Client: A tryptophan stands out among the strand residues of this site, on the anaerobic ribonucleoside-triphosphate reductase activating protein from Bacteroidales.

The target sequence is: MVLNLLDIERHGTRALGPGLRYVIWTQGCPFNCPKCITPEGRPIVSAKLADTVQLANDIIANKTIEGITISGGEPFLQATSVAELLKTVKEHRPKLNIIIFTGFLKENLLSDDAQSILSMTDLLIDGPYMEALNDGVGLRGSSNQRLHFLTDRLLPYKMELLTGKRQIEITINNHHSDAIGIPLNQNVL

The starting 65-residue minibinder is: EEVHILFDANDFTREEIREIVLDVTGYEILPPPEGPGDLQLRRFPLRRRRRPRRRHPRVAVRRRR

Here is the predicted structure of the unmutated complex.
């Protein structure tokens, strides 16, 4: 099955949740939020087309990660592919915890595929990013967004996830660098 | 080689991050044009400047091949 991606961090980062995390940014978002924190992921166009089986195998093979963070544009626009990806990953690596950011409210995630995703998710962070409500702490970008602990696997991190210091991770290879993290309300890079 | 450098975001200025990256890797991060607000994922071009020191006392560094 095909999943349209903005990017992945396949070697892991600590900047988007507890532990070393495999990160997936999906491409395409139906929202026009002012000051979107992932604006390159918003256009509904073909970007990096990935096979969900190959992507799942890459995640399964990475023994250094503790979990997966899914962000980007809007992951629930591709709910069928995201559900298939997560189903395969959890079948082979059930201990990996799953964090998902969404601009939708949880109450509006009603499709069978959306509910399937939620059934496999440990922490859902829902709601639109609002720059004026960015209080500079925790994993949510702004205080209007909600943390839904759908299982107890991430409850030990609850205070850090709500009020902890934010991190930025710089990755560098011979060609470019990436900065990853929930932004403070200033240009750090 | 791929290098990962983790910063507590409140503890470092933009210039400190650039200097630490340069010291650890030997690459200068080239600032992109000013754009809308802060971003969760941002890519920067690089310029090679000097030999890397490999470590820095203020940050955790991971290296991958």
């Amino acid at each position: 099955m095909v999943l349209n991606l903005l990017d992945i961090e396949r070697h892991g980062t600590r900047a988007l949740g507890p532990g070393l995390r495999y990160v997936i940014w999906t491409q395409g978002c139906p929202f026009n939020c002012p000051k979107c924190i992932t604006p390159e992921g918003r256009p509904i166009v073909s970007a990096k087309l990935a096979d969900t089986v190959q992507l799942a195998n890459d995640i399964i093979a990475n023994k250094t990660i503790e979990g997966i963070t899914i962000s980007g544009g809007e992951p629930f626009l591709q709910a069928t592919s995201v559900a298939e990806l997560l189903k395969t990953v959890k079948e082979h690596r059930p201990k990996l915890n799953i964090i998902i950011f969404t601009g939708f409210l949880k109450e509006n995630l009603l499709s069978d595929d959306a509910q399937s995703i939620l059934s496999m998710t440990d922490l859902l962070i829902d709601g639109p990013y609002m720059e004026a409500l960015n209080d500079g702490v925790g994993l949510r970008g702004s205080s209007n967004q909600r943390l839904h602990f759908l299982t107890d696997r991430l409850l030990p991190y609850k205070m850090e996830l709500l009020t902890g210091k934010r991190q930025i991770e710089i990755t560098i290879n011979n060609h470019h660098s990436d900065a990853i993290g929930i932004p403070l309300n200033q240009n750090v890079l | 080689e791929e290098v990962h450098i983790l910063f507590d975001a409140n503890d470092f200025t933009r210039e400190e991050i650039r200097e630490i990256v340069l010291d650890v890797t030997g690459y200068e991060i080239l600032p992109p044009p000013e754009g809308p607000g802060d971003l969760q994922l941002r890519r920067f071009p690089l310029r090679r400047r000097r030999r890397p020191r490999r470590r820095h006392p203020r940050v955790a560094v991971r290296r991958r091949r």

How do they meet?

Consultant: All structures and binding effects here come from computer prediction, not laboratory testing. The binder's first strand pairs with the target's backbone from Ile168 to Ile172, and a helix covers the isoleucines there. Another binder strand pairs with target Ser177 and Ala179, while binder Gln40 reaches the tryptophan, Trp25.

Client: How should Leu46Val rank against the starting design?

Consultant: Above it, by prediction, so it becomes the working design. On this binder strand, valine touches target Ile172, His176 and Ser177 just as leucine does. Nearby, binder Ile29 gains contact with target Ser177, while binder Tyr27 trades a hydrogen bond to target Asn174 for contact with Asn173 and Asn174. A smaller, strand-favoring residue may let its neighbors settle.

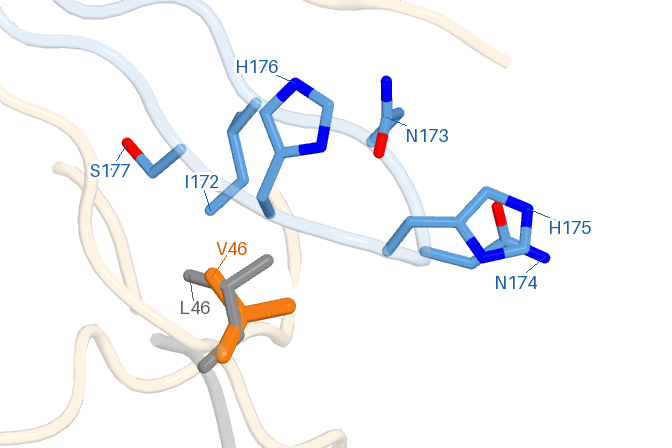
Leu46Val beside target Ile172, His176 and Ser177, with the old side chain gray, the new one orange and target residues blue. In every panel, a dashed line is a polar contact in that particular model; some don't hold up in repeat predictions, and the text doesn't count them.

Client: What does Leu41Met do to recognition of the target?

Consultant: Predicted recognition is essentially unchanged, so leucine stays. This strand position keeps touching target Trp25 but exchanges target Asp7 and Asp178 for Leu6. Either hydrophobic side chain seems adequate beside the ring.

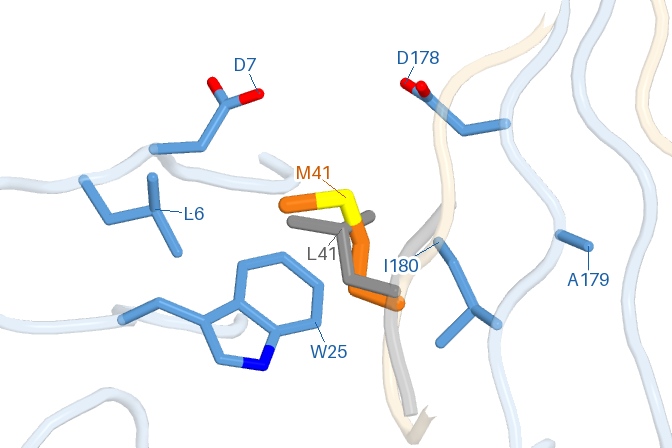
Leu41Met with target Leu6, Asp7, Trp25 and Asp178.

Client: Would His4Arg with Leu39Gly tighten or loosen the grip?

Consultant: Neither, the prediction suggests, and neither is kept. On the first strand, arginine forms salt bridges with target Glu9 and Glu169, where histidine hydrogen-bonds to Glu169. In the binder's loop, glycine gives up leucine's contacts with target Ile37 and Pro39 but makes a backbone hydrogen bond to Ile37. A gain could be masking a loss.

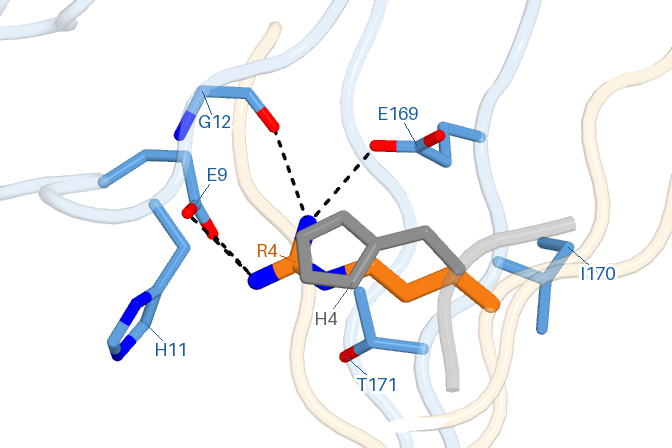
His4Arg with target Glu9, Glu169 and Thr171.

Client: Where does Gln40Met rank?

Consultant: Level with the working design in the prediction, so glutamine stays. From its loop, glutamine hydrogen-bonds to target Trp25 and Ser71. Methionine lies against both instead and reaches target Phe101, preserving the backbone bonds to target Ile37 and Gly181. Nonpolar contact may compensate for the missing side-chain bonds.

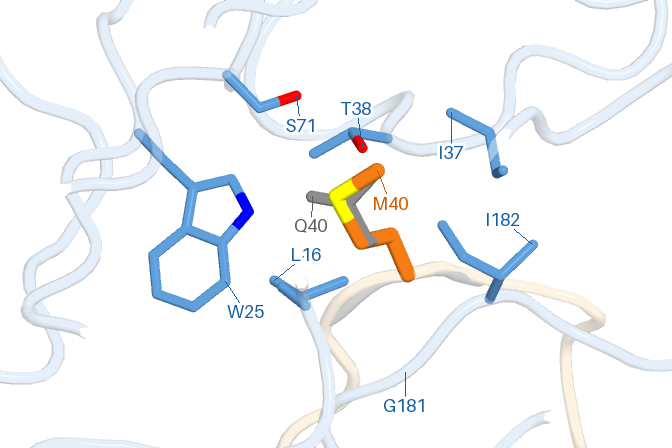
Gln40Met with target Leu16, Trp25, Ile37 and Ser71.

Client: How do Ile17Leu and Val21Ile together affect recognition?

Consultant: It is predicted to suffer, and both are dropped. In the binder's helix, position 17 keeps target Leu189 but loses Ile170, while position 21 keeps Ile170 and adds Ile172. The surface stays hydrophobic, so shape may be the issue, though neither substitution can be blamed individually.

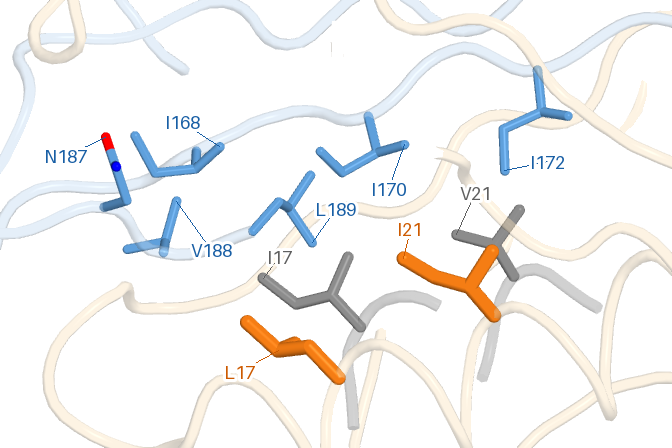
Ile17Leu and Val21Ile with target Ile170, Ile172 and Leu189.

Client: Does Tyr27Phe change the grip?

Consultant: Probably not, as modelled, and tyrosine remains. Either ring on this binder strand rests against target Ile172, Asn173 and Asn174, so the hydroxyl appears dispensable.

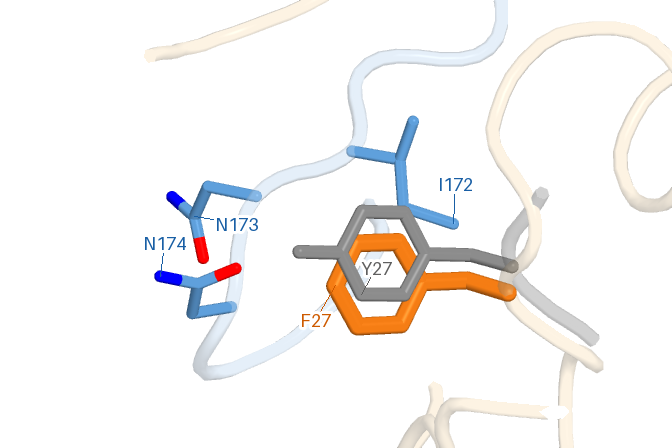
Tyr27Phe with target Ile172, Asn173 and Asn174.

Client: How does a candidate with Arg43Thr and Phe44Met rank?

Consultant: About level by prediction, so it is not adopted. Threonine replaces arginine's salt bridges to target Asp7 and Asp178 with a hydrogen bond to Asp178. Methionine leaves target Leu189 for Ser177, Asp178 and Ala179. The backbone pairing with Ser177 survives, which may explain this strand's tolerance.

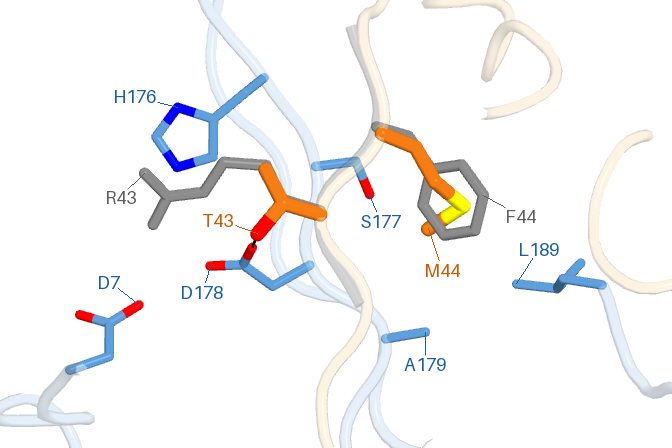
Arg43Thr and Phe44Met with target Asp7, Ser177, Asp178 and Leu189.

Client: What happens to recognition with Leu6Phe and Gly37Arg?

Consultant: Its computed level hardly moves, and neither carries forward. On the first strand, phenylalanine retains leucine's contacts with target Arg14 and Gln167 but loses Glu169. Binder loop position 37 only grazes the target with either residue, so the added bulk seems to find little use.

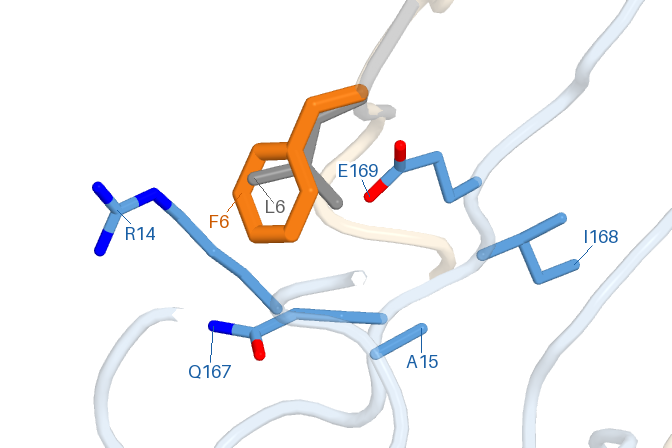
Leu6Phe with target Arg14, Gln167 and Glu169.

Client: Would Gln40Ile make the hold tighter or looser?

Consultant: Looser, the prediction says, so glutamine stays. Isoleucine keeps the backbone bonds and touches target Trp25 and Phe101, but loses the hydrogen bonds to Trp25 and Ser71. Methionine loses those without penalty, so shape is a likelier cause: isoleucine branches near the backbone and, unlike the other two, misses Ser71.

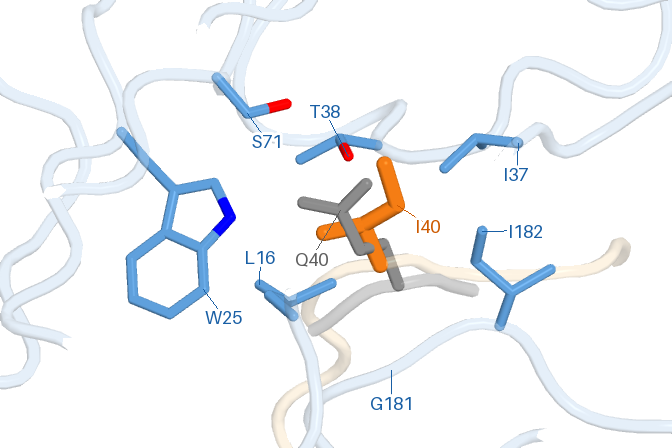
Gln40Ile with target Leu16, Trp25, Ile37 and Ser71.

Client: Where would Phe44Leu with Arg62Met place?

Consultant: Level with the working design, as computed, and both are set aside. Leucine loses target Leu189 but keeps the pairing with Ser177 and adds a hydrogen bond there. On a later binder strand, methionine makes no lasting contact, giving up arginine's salt bridge to target Glu169 and hydrogen bond to Gly12, but also its proximity to the like-charged target Arg14. These effects may offset one another.

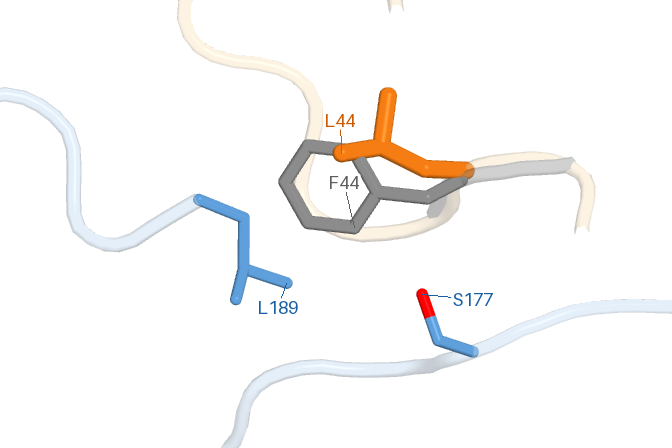
Phe44Leu with target Ser177 and Leu189, the old binder overlaid on the new pose.

Client: How is recognition affected by Glu2Lys with Ile5Leu?

Consultant: It looks much the same in the prediction, so neither is retained. Lysine turns a like-charge encounter with target Glu9 into a salt bridge and touches target Thr171. Position 5 keeps its backbone pairing with target Ile170. A salt bridge near the binder's tip may be too exposed to water to add much.

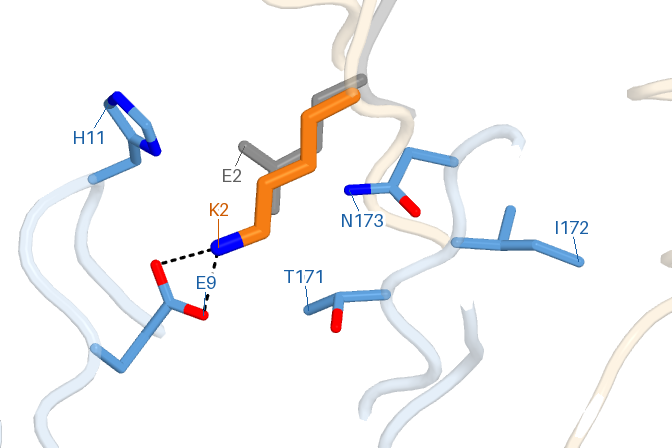
Glu2Lys with target Glu9, His11 and Thr171.

Client: Would Thr25His strengthen or weaken the grip?

Consultant: Weaken it, by prediction, so threonine stays. From the binder's helix, threonine touches target Ile172, whereas histidine finds no stable partner. Binder Val21 also loses target Ile170. The larger polar ring probably fits this hydrophobic patch poorly.

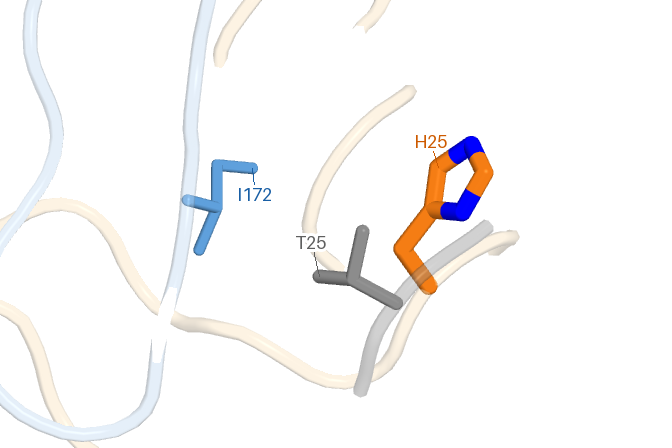
Thr25His with target Ile172.

Client: How does Phe44Tyr compare with the working design?

Consultant: They are predicted to be level, and phenylalanine remains. Tyrosine preserves both the backbone pairing with target Ser177 and the contact with Leu189, so there seems to be room for a hydroxyl.

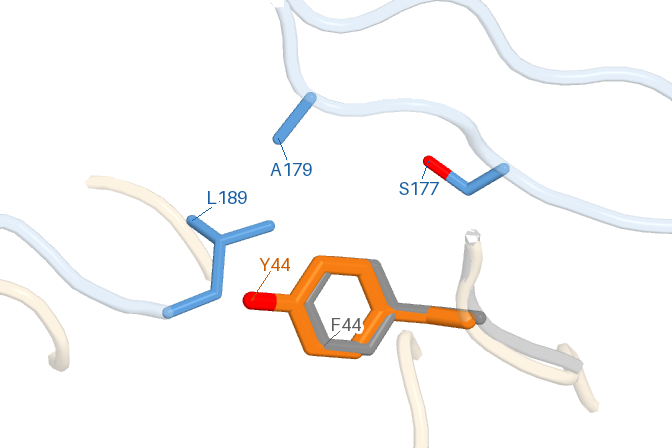
Phe44Tyr with target Ser177, Ala179 and Leu189.

Client: What do Ala9Glu and Arg14Glu do for recognition?

Consultant: Predicted recognition improves, and both join Val46 in the working design. In the loop after the first strand, binder Glu9 keeps alanine's backbone bond to target Arg166 and contacts with Gln167 and Leu184. It extends to target Arg166, Ile168 and Pro183, and hydrogen-bonds to the backbone of Leu184. In the helix, binder Glu14 keeps target Leu189 but loses Val188.

Elsewhere, binder Leu39 gains target Tyr129 and Pro183, and binder Arg42 bonds to the backbone of target Gly181. The longer reach at position 9 is a plausible cause, but the two substitutions cannot be separated.

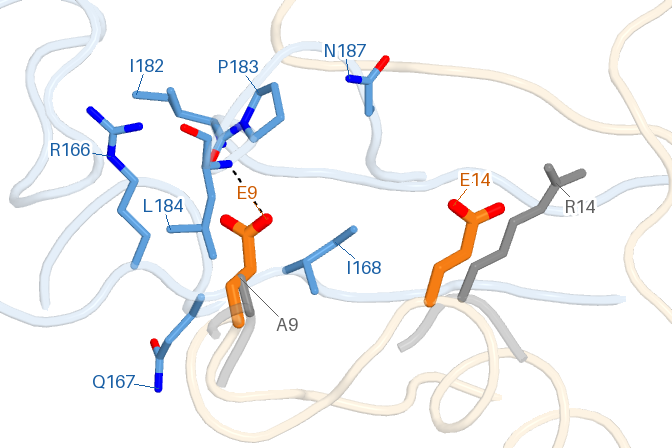
Ala9Glu and Arg14Glu with target Arg166, Ile168, Pro183 and Leu184.

Client: Would Phe44Leu alone tighten or loosen this design's grip?

Consultant: Loosen it greatly, according to the prediction, so phenylalanine stays. Leucine again keeps the pairing with target Ser177 and loses Leu189, and the new contacts of binder Leu39 and Arg42 disappear. Yet leucine is tolerated alongside Arg62Met in the earlier design, as is methionine alongside Arg43Thr, so losing Leu189 is not the whole explanation. The ring may matter specifically in the arrangement that comes with the glutamates.

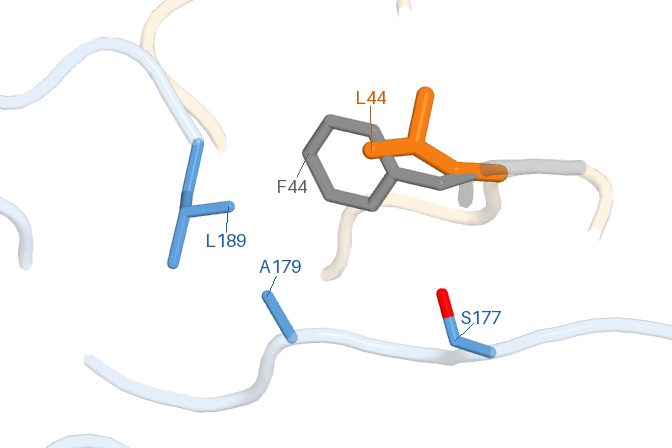
Phe44Leu with target Ser177, Ala179 and Leu189.

Client: Which design comes out best overall?

Consultant: The one carrying Ala9Glu, Arg14Glu and Leu46Val. It is predicted to bind far better than the start, with a confidently modelled interface.

Its sequence is: EEVHILFDENDFTEEEIREIVLDVTGYEILPPPEGPGDLQLRRFPVRRRRRPRRRHPRVAVRRRR

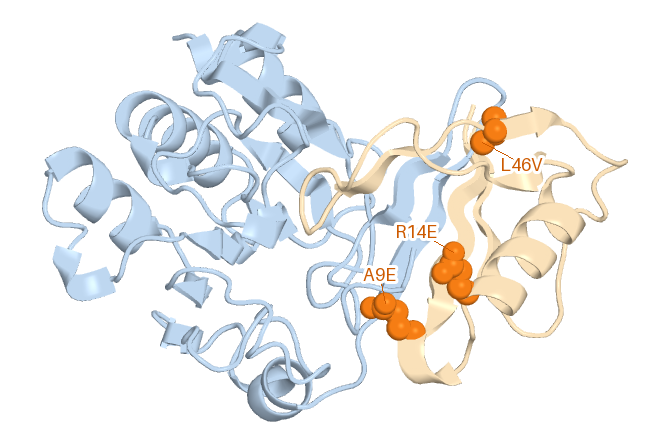
The final complex, with the target pale blue, the binder pale orange and side chains that differ from the start as orange spheres.

Client: What does this target want from a binder?

Consultant: The predictions favor backbone pairing along two stretches: binder residues 3 to 9 with target Arg166 to Ile172, and binder 42 and 44 with target Ala179 and Ser177. Over target Ile170 and Ile172, they favor compact side chains, namely binder Ile17, Val21, Thr25 and Val46, with an aromatic ring at 27. Near target Trp25, they accept leucine or methionine at binder 41 and an unbranched glutamine or methionine at 40. They also favor the glutamate pair at binder 9 and 14, with phenylalanine at 44 against target Leu189.

Extra salt bridges from binder positions 2 and 4 show no predicted benefit in the combinations tried. The predictions argue against isoleucine at 40, histidine at 25, Ile17Leu together with Val21Ile, and leucine at 44 once the glutamates are in place.